Researcher: The target is phosphoribosylglycinamide formyltransferase from Endomicrobiia, with this sequence: MKERKNRGYIVKRLAILVSGSGSNMQSIADSTNRGILKGLAAIVLVISNNPNAYALRRAENENIKAVCIERKDFEDEKSFNGAILEELQNTKVDIVCLAGYMRMIGQEIMDVYRGRMLNIHPALLPKFGGKGMYGYHVHEAVVKAGEKKSGVTVHFVEEEYDTGKIVIQREVEVFKSDTPQDVAKKVLAVEHRIYPEAIKKVVENEL

The starting design is a 73-residue minibinder: MNLDGFTPEELARLLKKAGGPGSRADDSEPLEDPETEEERARVLRAFLPMELIELEAFGSPELYREVMAEIER

Computed backbone of the complex, before any changes:
Amino acid sequence: MKERKNRGYIVKRLAILVSGSGSNMQSIADSTNRGILKGLAAIVLVISNNPNAYALRRAENENIKAVCIERKDFEDEKSFNGAILEELQNTKVDIVCLAGYMRMIGQEIMDVYRGRMLNIHPALLPKFGGKGMYGYHVHEAVVKAGEKKSGVTVHFVEEEYDTGKIVIQREVEVFKSDTPQDVAKKVLAVEHRIYPEAIKKVVENEL
Amino acid sequence: MNLDGFTPEELARLLKKAGGPGSRADDSEPLEDPETEEERARVLRAFLPMELIELEAFGSPELYREVMAEIER
Repeated sequence: MKERKNRGYIVKRLAILVSGSGSNMQSIADSTNRGILKGLAAIVLVISNNPNAYALRRAENENIKAVCIERKDFEDEKSFNGAILEELQNTKVDIVCLAGYMRMIGQEIMDVYRGRMLNIHPALLPKFGGKGMYGYHVHEAVVKAGEKKSGVTVHFVEEEYDTGKIVIQREVEVFKSDTPQDVAKKVLAVEHRIYPEAIKKVVENEL
Repeated sequence: MNLDGFTPEELARLLKKAGGPGSRADDSEPLEDPETEEERARVLRAFLPMELIELEAFGSPELYREVMAEIER
């Protein structure tokens, strides 16, 4: 009986993979410090492929271990992804969260972290996913199509782009007067709310 | 914001200053650098507005203003 309740308080170790600003990383960190993830998870590692990523500054400010692993320093994709995997394993990462990571996940990482890796996409997958659907272009496409709804999808990562099991999906209203920038701002705010919620759901199901 | 009048080099410089992905941030396939300046510009126009939105609302308003000052110059 005591063992069951104590296991419910084992803090899961998160890694964040990120290429840019990392506002989702910041939202997750805030949630682990004083929000819905407090006592459930902690960010123990941030990996960026980009030495200029603002997320590296966020990690420093949060006293989180941050590592820059640049593709150009490696002979091939296999050795690059192997270096990432080594950091994840050495840090005993339980769950990997992609938060604006602009590179494909190699099979080396997938073989170890399948079922324990999450991605967030700024649309209602399967709509507005796939090749060419990234960043601001997603919101431009939503507005151009005359959609009345956009949203956010958090899903497990699989080898095929944007195809994993959905953990949480949330709608965002799109008004006729909305610009792509208006949609982007609304969607991003929802991303910051639901990524911590998705992580909580995964962590609680793994107890 | 209107980014149509900017060269790929200008967009990449602004994106780097904003702390966003570099001009090759989406080079997930090692052989698939953008083949034309127009393709490169399209990629940069996908990322720069997002990084600015994140800076203004959820990051460094000071850095946001610095980058916007260059854009509006």

Where does it sit?

Modeller: Its third helix lies across target S21, S23, Y134, Y136 and L188, while the loop after its first helix reaches target N50, Y54, M102 and R103. All the structures and binding outcomes here are computational estimates, and none has been measured. Each variant is compared with the parent sequence, meaning the best design so far.

Researcher: What does F47Y do in the third helix?

Modeller: Predicted affinity is essentially unchanged. Either ring rests against target M102 and Y134, and tyrosine also reaches G135. The added hydroxyl seems tolerated without benefit, so F47 stays.

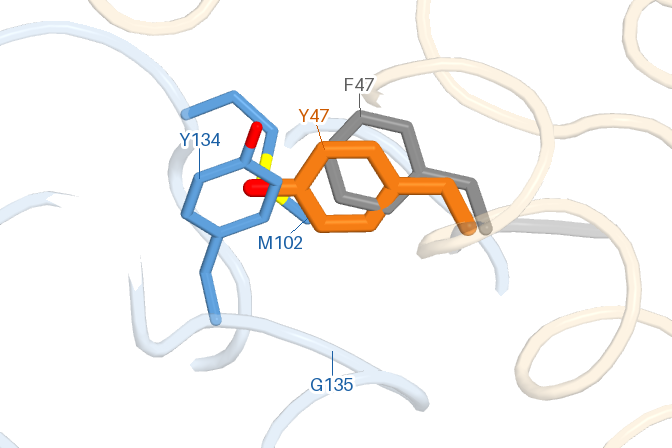
F47Y beside target M102, Y134 and G135, with the old side chain gray, the new one orange and target residues blue. Here and below, any dashes link polar atoms that lie close in one sampled model; the text goes by what most predictions agree on, which may be fewer bonds.

Researcher: What about K16R, R45D, F58M and L63K together?

Modeller: That variant scores far below the parent sequence. Binder K16 originally touches target N52, and binder F58 meets target S23, L188 and H192, while binder R45 and L63 only graze the surface. The variant cannot be placed reliably, so the cause remains unclear.

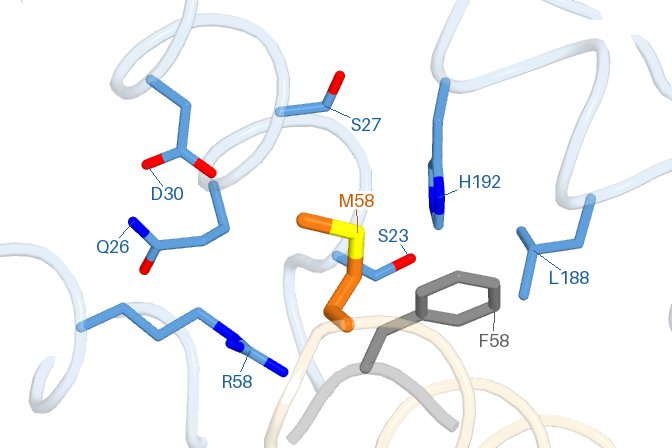
F58M with target S23, R58, L188 and H192.

Researcher: And P21H, D27M, M50F and S60V?

Modeller: They are expected to reduce affinity sharply. In the parent sequence, P21 sits against target S19 and M102, M50 against target G135, Y136 and A184, and S60 against target Y54; D27 has no lasting contact. Bulkier rings at 21 and 50 might crowd the interface, but there is no dependable model of the new complex to check.

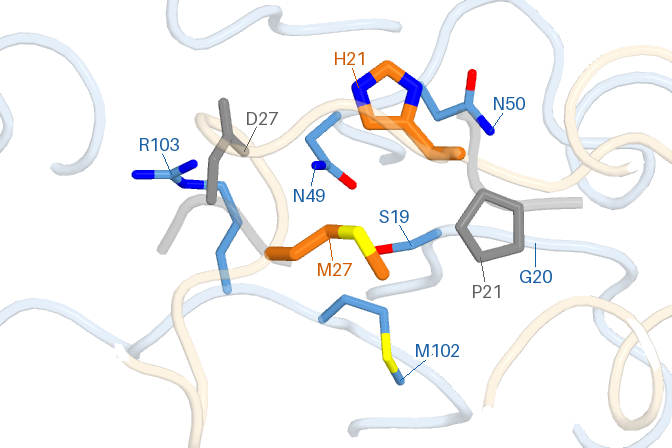
P21H and D27M with target S19, N49, M102 and R103.

Researcher: E54D keeps the charge in the third helix. How does it fare?

Modeller: It is predicted to bind far worse, with no trustworthy placement. Binder E54 hydrogen-bonds to target S21 and S23, including the S23 backbone, and touches L188. Aspartate is a methylene shorter and probably cannot reach the same partners.

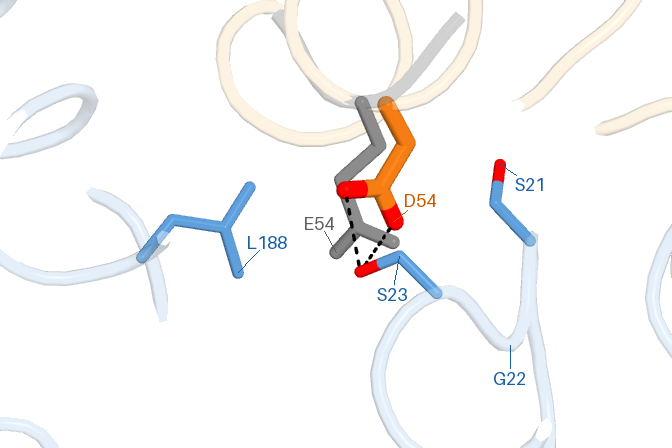
E54D with target S21, G22, S23 and L188.

Researcher: What happens with G19P, in the loop?

Modeller: Predicted affinity decreases steeply. The backbone of binder G19 hydrogen-bonds to that of target Y54. Proline lacks an amide hydrogen and restricts backbone angles, either of which could upset this arrangement, though the variant's own contacts are uncertain.

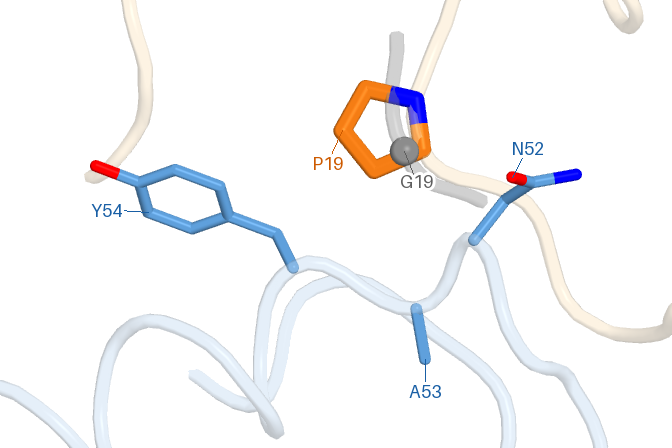
G19P with target N52, A53 and Y54.

Researcher: How about S28D, P30T, A46H and F47D?

Modeller: The combination is predicted to destabilize the complex severely, leaving no clear binding geometry. Originally, binder S28 meets target R103, A46 fits against target Y134 and H137, and P30 makes no stable contact. Replacing F47 with a charge beside target M102 and Y134 is plausibly costly, but that mutation is not isolated.

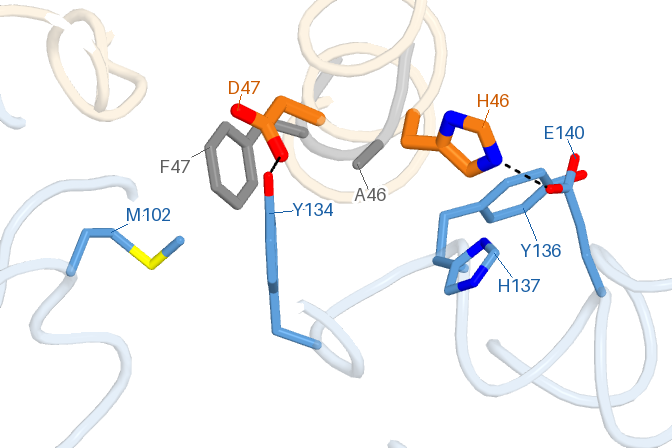
A46H and F47D with target M102, Y134, Y136 and H137.

Researcher: What does F58S do, near the end of the third helix?

Modeller: It scores above the parent sequence and is carried forward. Serine gives up the ring's contacts with target S23, L188 and H192, but keeps the backbone hydrogen bond to target R58 and adds one from its side chain. Elsewhere, binder E56 gains a salt bridge to target K185, while I53 leaves target Q181 and E54 loses its hydrogen bond to target S21. The new polar interactions may outweigh those losses.

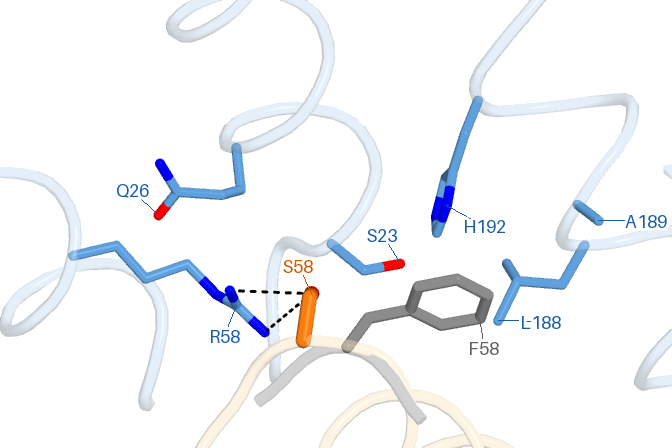
F58S with target S23, R58, L188 and H192.

Researcher: And P49I, within that helix?

Modeller: Predicted affinity increases, so I49 joins the parent sequence. Proline touches target Y136, whereas isoleucine spans Y136 and Q181. Binder E29 also gains a salt bridge to target R103, although A46 loses its backbone hydrogen bond to target Y136. The benefit could come from broader packing, a more regular helix without proline, or both.

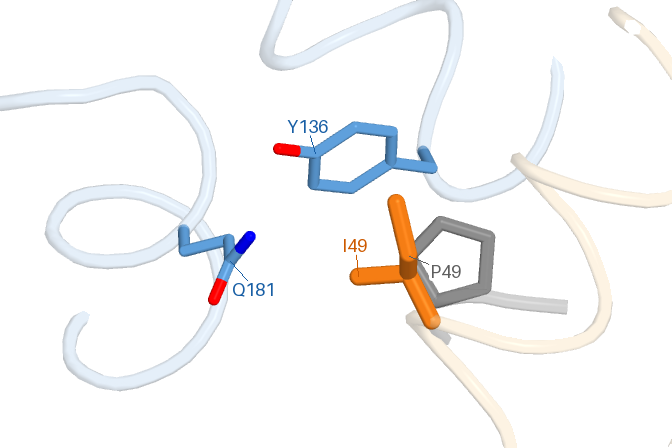
P49I with target Y136 and Q181.

Researcher: What follows from A18L, P34V, L55H and S58F?

Modeller: This variant is predicted to bind better and becomes the parent sequence. Binder position 18 still skims target Y54, 55 still rests on it, and 34 stays off the interface. The restored F58 trades serine's side-chain bond to target R58 for contact with L188 and H192. Binder E29 loses its salt bridge but hydrogen-bonds to target Y161, and P30 meets target Y134. No single mutation can take the credit, especially as serine outscores phenylalanine at 58 when changed alone.

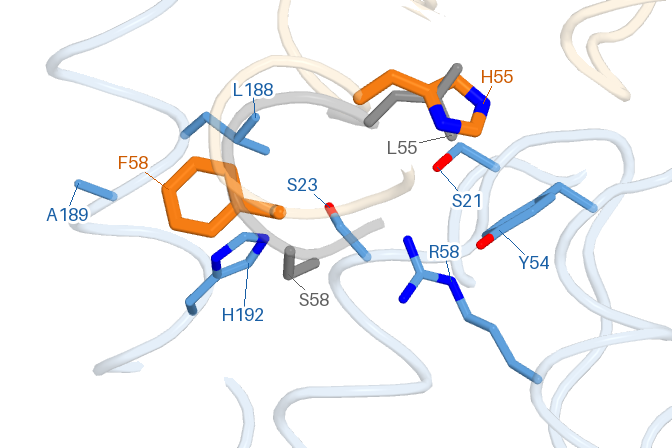
S58F and L55H with target Y54, R58, L188 and H192.

Researcher: How do K16R, F47Y, E54K and E56V compare?

Modeller: Together they score far below the parent sequence. Binder R16 and Y47 keep their predecessors' contacts. K54 still lies against target S21, S23 and L188 but lacks glutamate's hydrogen bonds, and V56 loses the salt bridge to target K185. Removing those acids is the likely cause, consistent with the sensitivity to E54D.

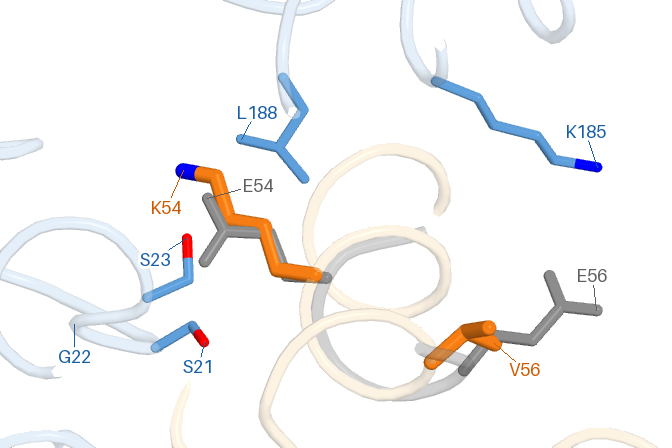
E54K and E56V with target S21, S23, K185 and L188.

Researcher: What about E29D, in the second helix?

Modeller: It scores about level, and E29 stays. Either acid touches target R103 and M104 and hydrogen-bonds to Y161 and the M104 backbone, while its own backbone pairs with target M102. Unlike position 54, this one appears to accommodate a shorter reach.

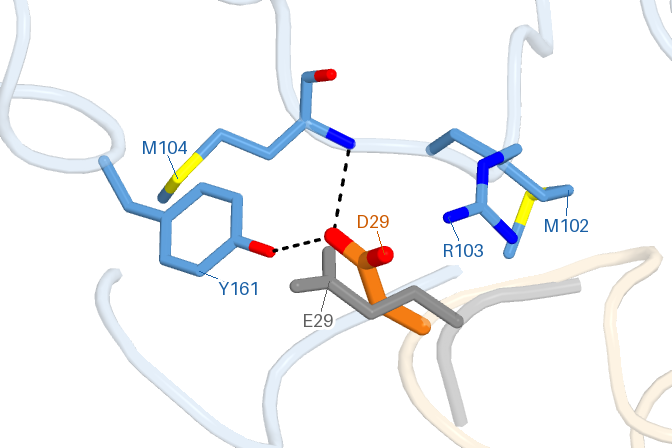
E29D with target M102, R103, M104 and Y161.

Researcher: And G20T, E32N, R42N and F47G?

Modeller: They are expected to reduce affinity greatly. Binder position 20 loses its backbone hydrogen bond to target N50, 32 loses its salt bridge to target R103, and 42 now only brushes target H137. Glycine at 47 leaves nothing to cover target M102 and Y134. Any of these losses could contribute.

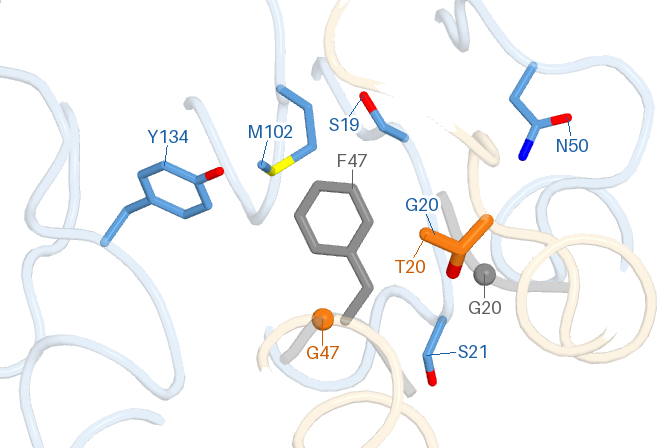
G20T and F47G with target S19, N50, M102 and Y134.

Researcher: What is the result of R24Y, R42N, E51L and G59W?

Modeller: Predicted affinity decreases by a wide margin. Binder R24's salt bridge to target E70 disappears, N42 hardly reaches target H137, and L51 cannot make glutamate's hydrogen bond to the target S21 backbone. W59 adds contact with target Q26 and R58, but binder F58 loses its backbone bond to that arginine. The added bulk apparently does not make up for the lost polar interactions.

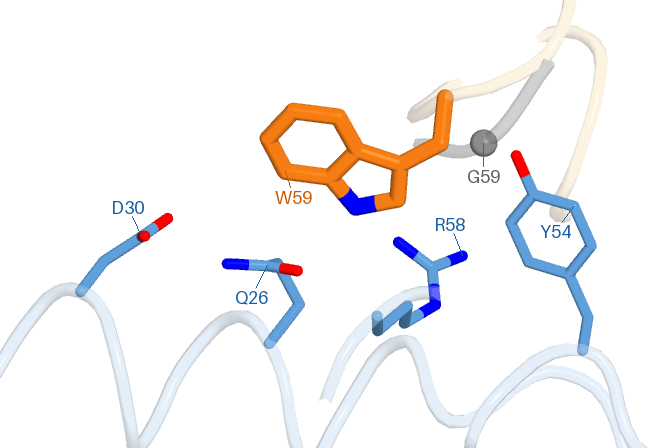
G59W with target Q26, D30, Y54 and R58.

Researcher: How does D26Q fare, in the loop?

Modeller: Predicted binding holds steady, so D26 is retained. Both residues hydrogen-bond to target R103 through their backbone, which may explain why the side-chain swap matters little.

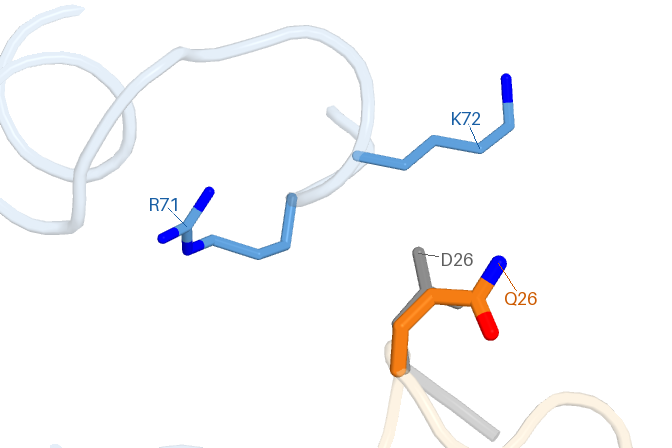
D26Q with target R71 and K72.

Researcher: And S28V, nearby?

Modeller: It scores about the same as the parent sequence and is not adopted. Serine only skims target M102 and R103. Valine settles against M102, but that nonpolar contact brings no evident gain.

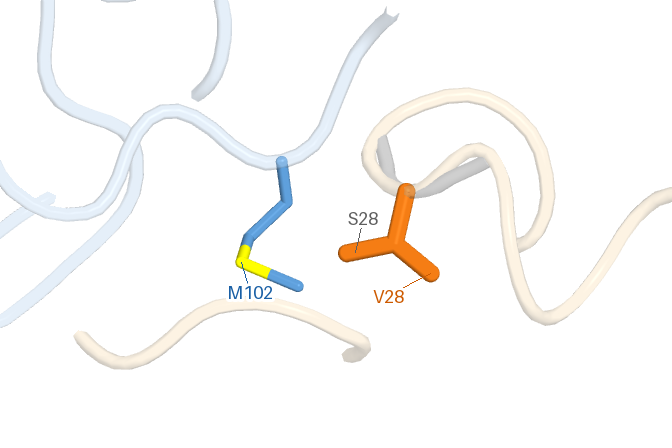
S28V with target M102.

Researcher: What about G19V, S23H, F47M and G59Y?

Modeller: That variant is predicted to bind much worse, and the binder shifts position. It loses the backbone bond from G19 to target Y54, the hydrogen bond from its own S23 to target N52, and F47's contacts with target M102 and Y134. New hydrogen bonds from V19 to target R57 and from Y59 to target Y54 seem not to compensate. The shift makes individual effects hard to separate.

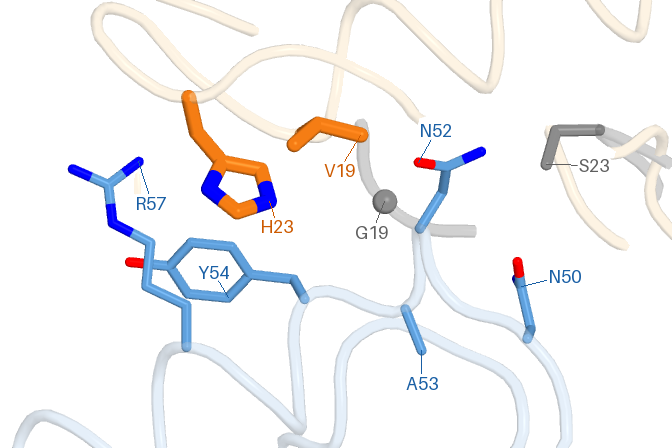
G19V and S23H with target N50, N52, Y54 and R57.

Researcher: Which design ranks highest overall?

Modeller: The one carrying A18L, P34V, P49I and L55H, with phenylalanine back at 58. It scores far above the starting design and has a confidently predicted interface. Its sequence is: MNLDGFTPEELARLLKKLGGPGSRADDSEPLEDVETEEERARVLRAFLIMELIEHEAFGSPELYREVMAEIER

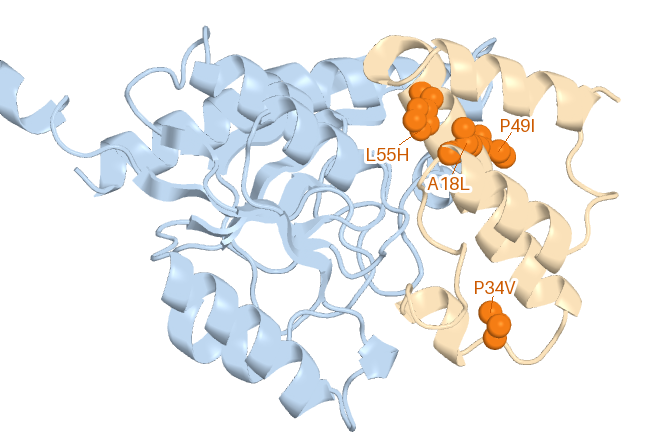
The final complex, with the target pale blue, the binder pale orange and side chains that differ from the start as orange spheres.

Researcher: So what does this target want from a binder?

Modeller: The predictions favor a helix that combines nonpolar packing with well-placed acids. That means an aromatic ring at binder 47 against target M102 and Y134, isoleucine over proline at 49, and M50 against target Y136 and A184. The clearest polar requirement is glutamate at 54, reaching target S21 and S23. Binder E51 and E56 add bonds to target S21 and K185, though their value is not isolated. Position 58 can use serine to bond with target R58, or phenylalanine to cover target L188 and H192.

Outside that helix, they favor glycine at binder 19, and probably 20, for backbone bonds to target Y54 and N50. Either acid suits position 29, and binder R24 and E32 pair with target E70 and R103. The substitutions at 26 and 28 make little difference. The predictions argue against proline at 19 or a shorter acid at 54 and, less directly, against reversing the charge at 54 or removing the ring at 47.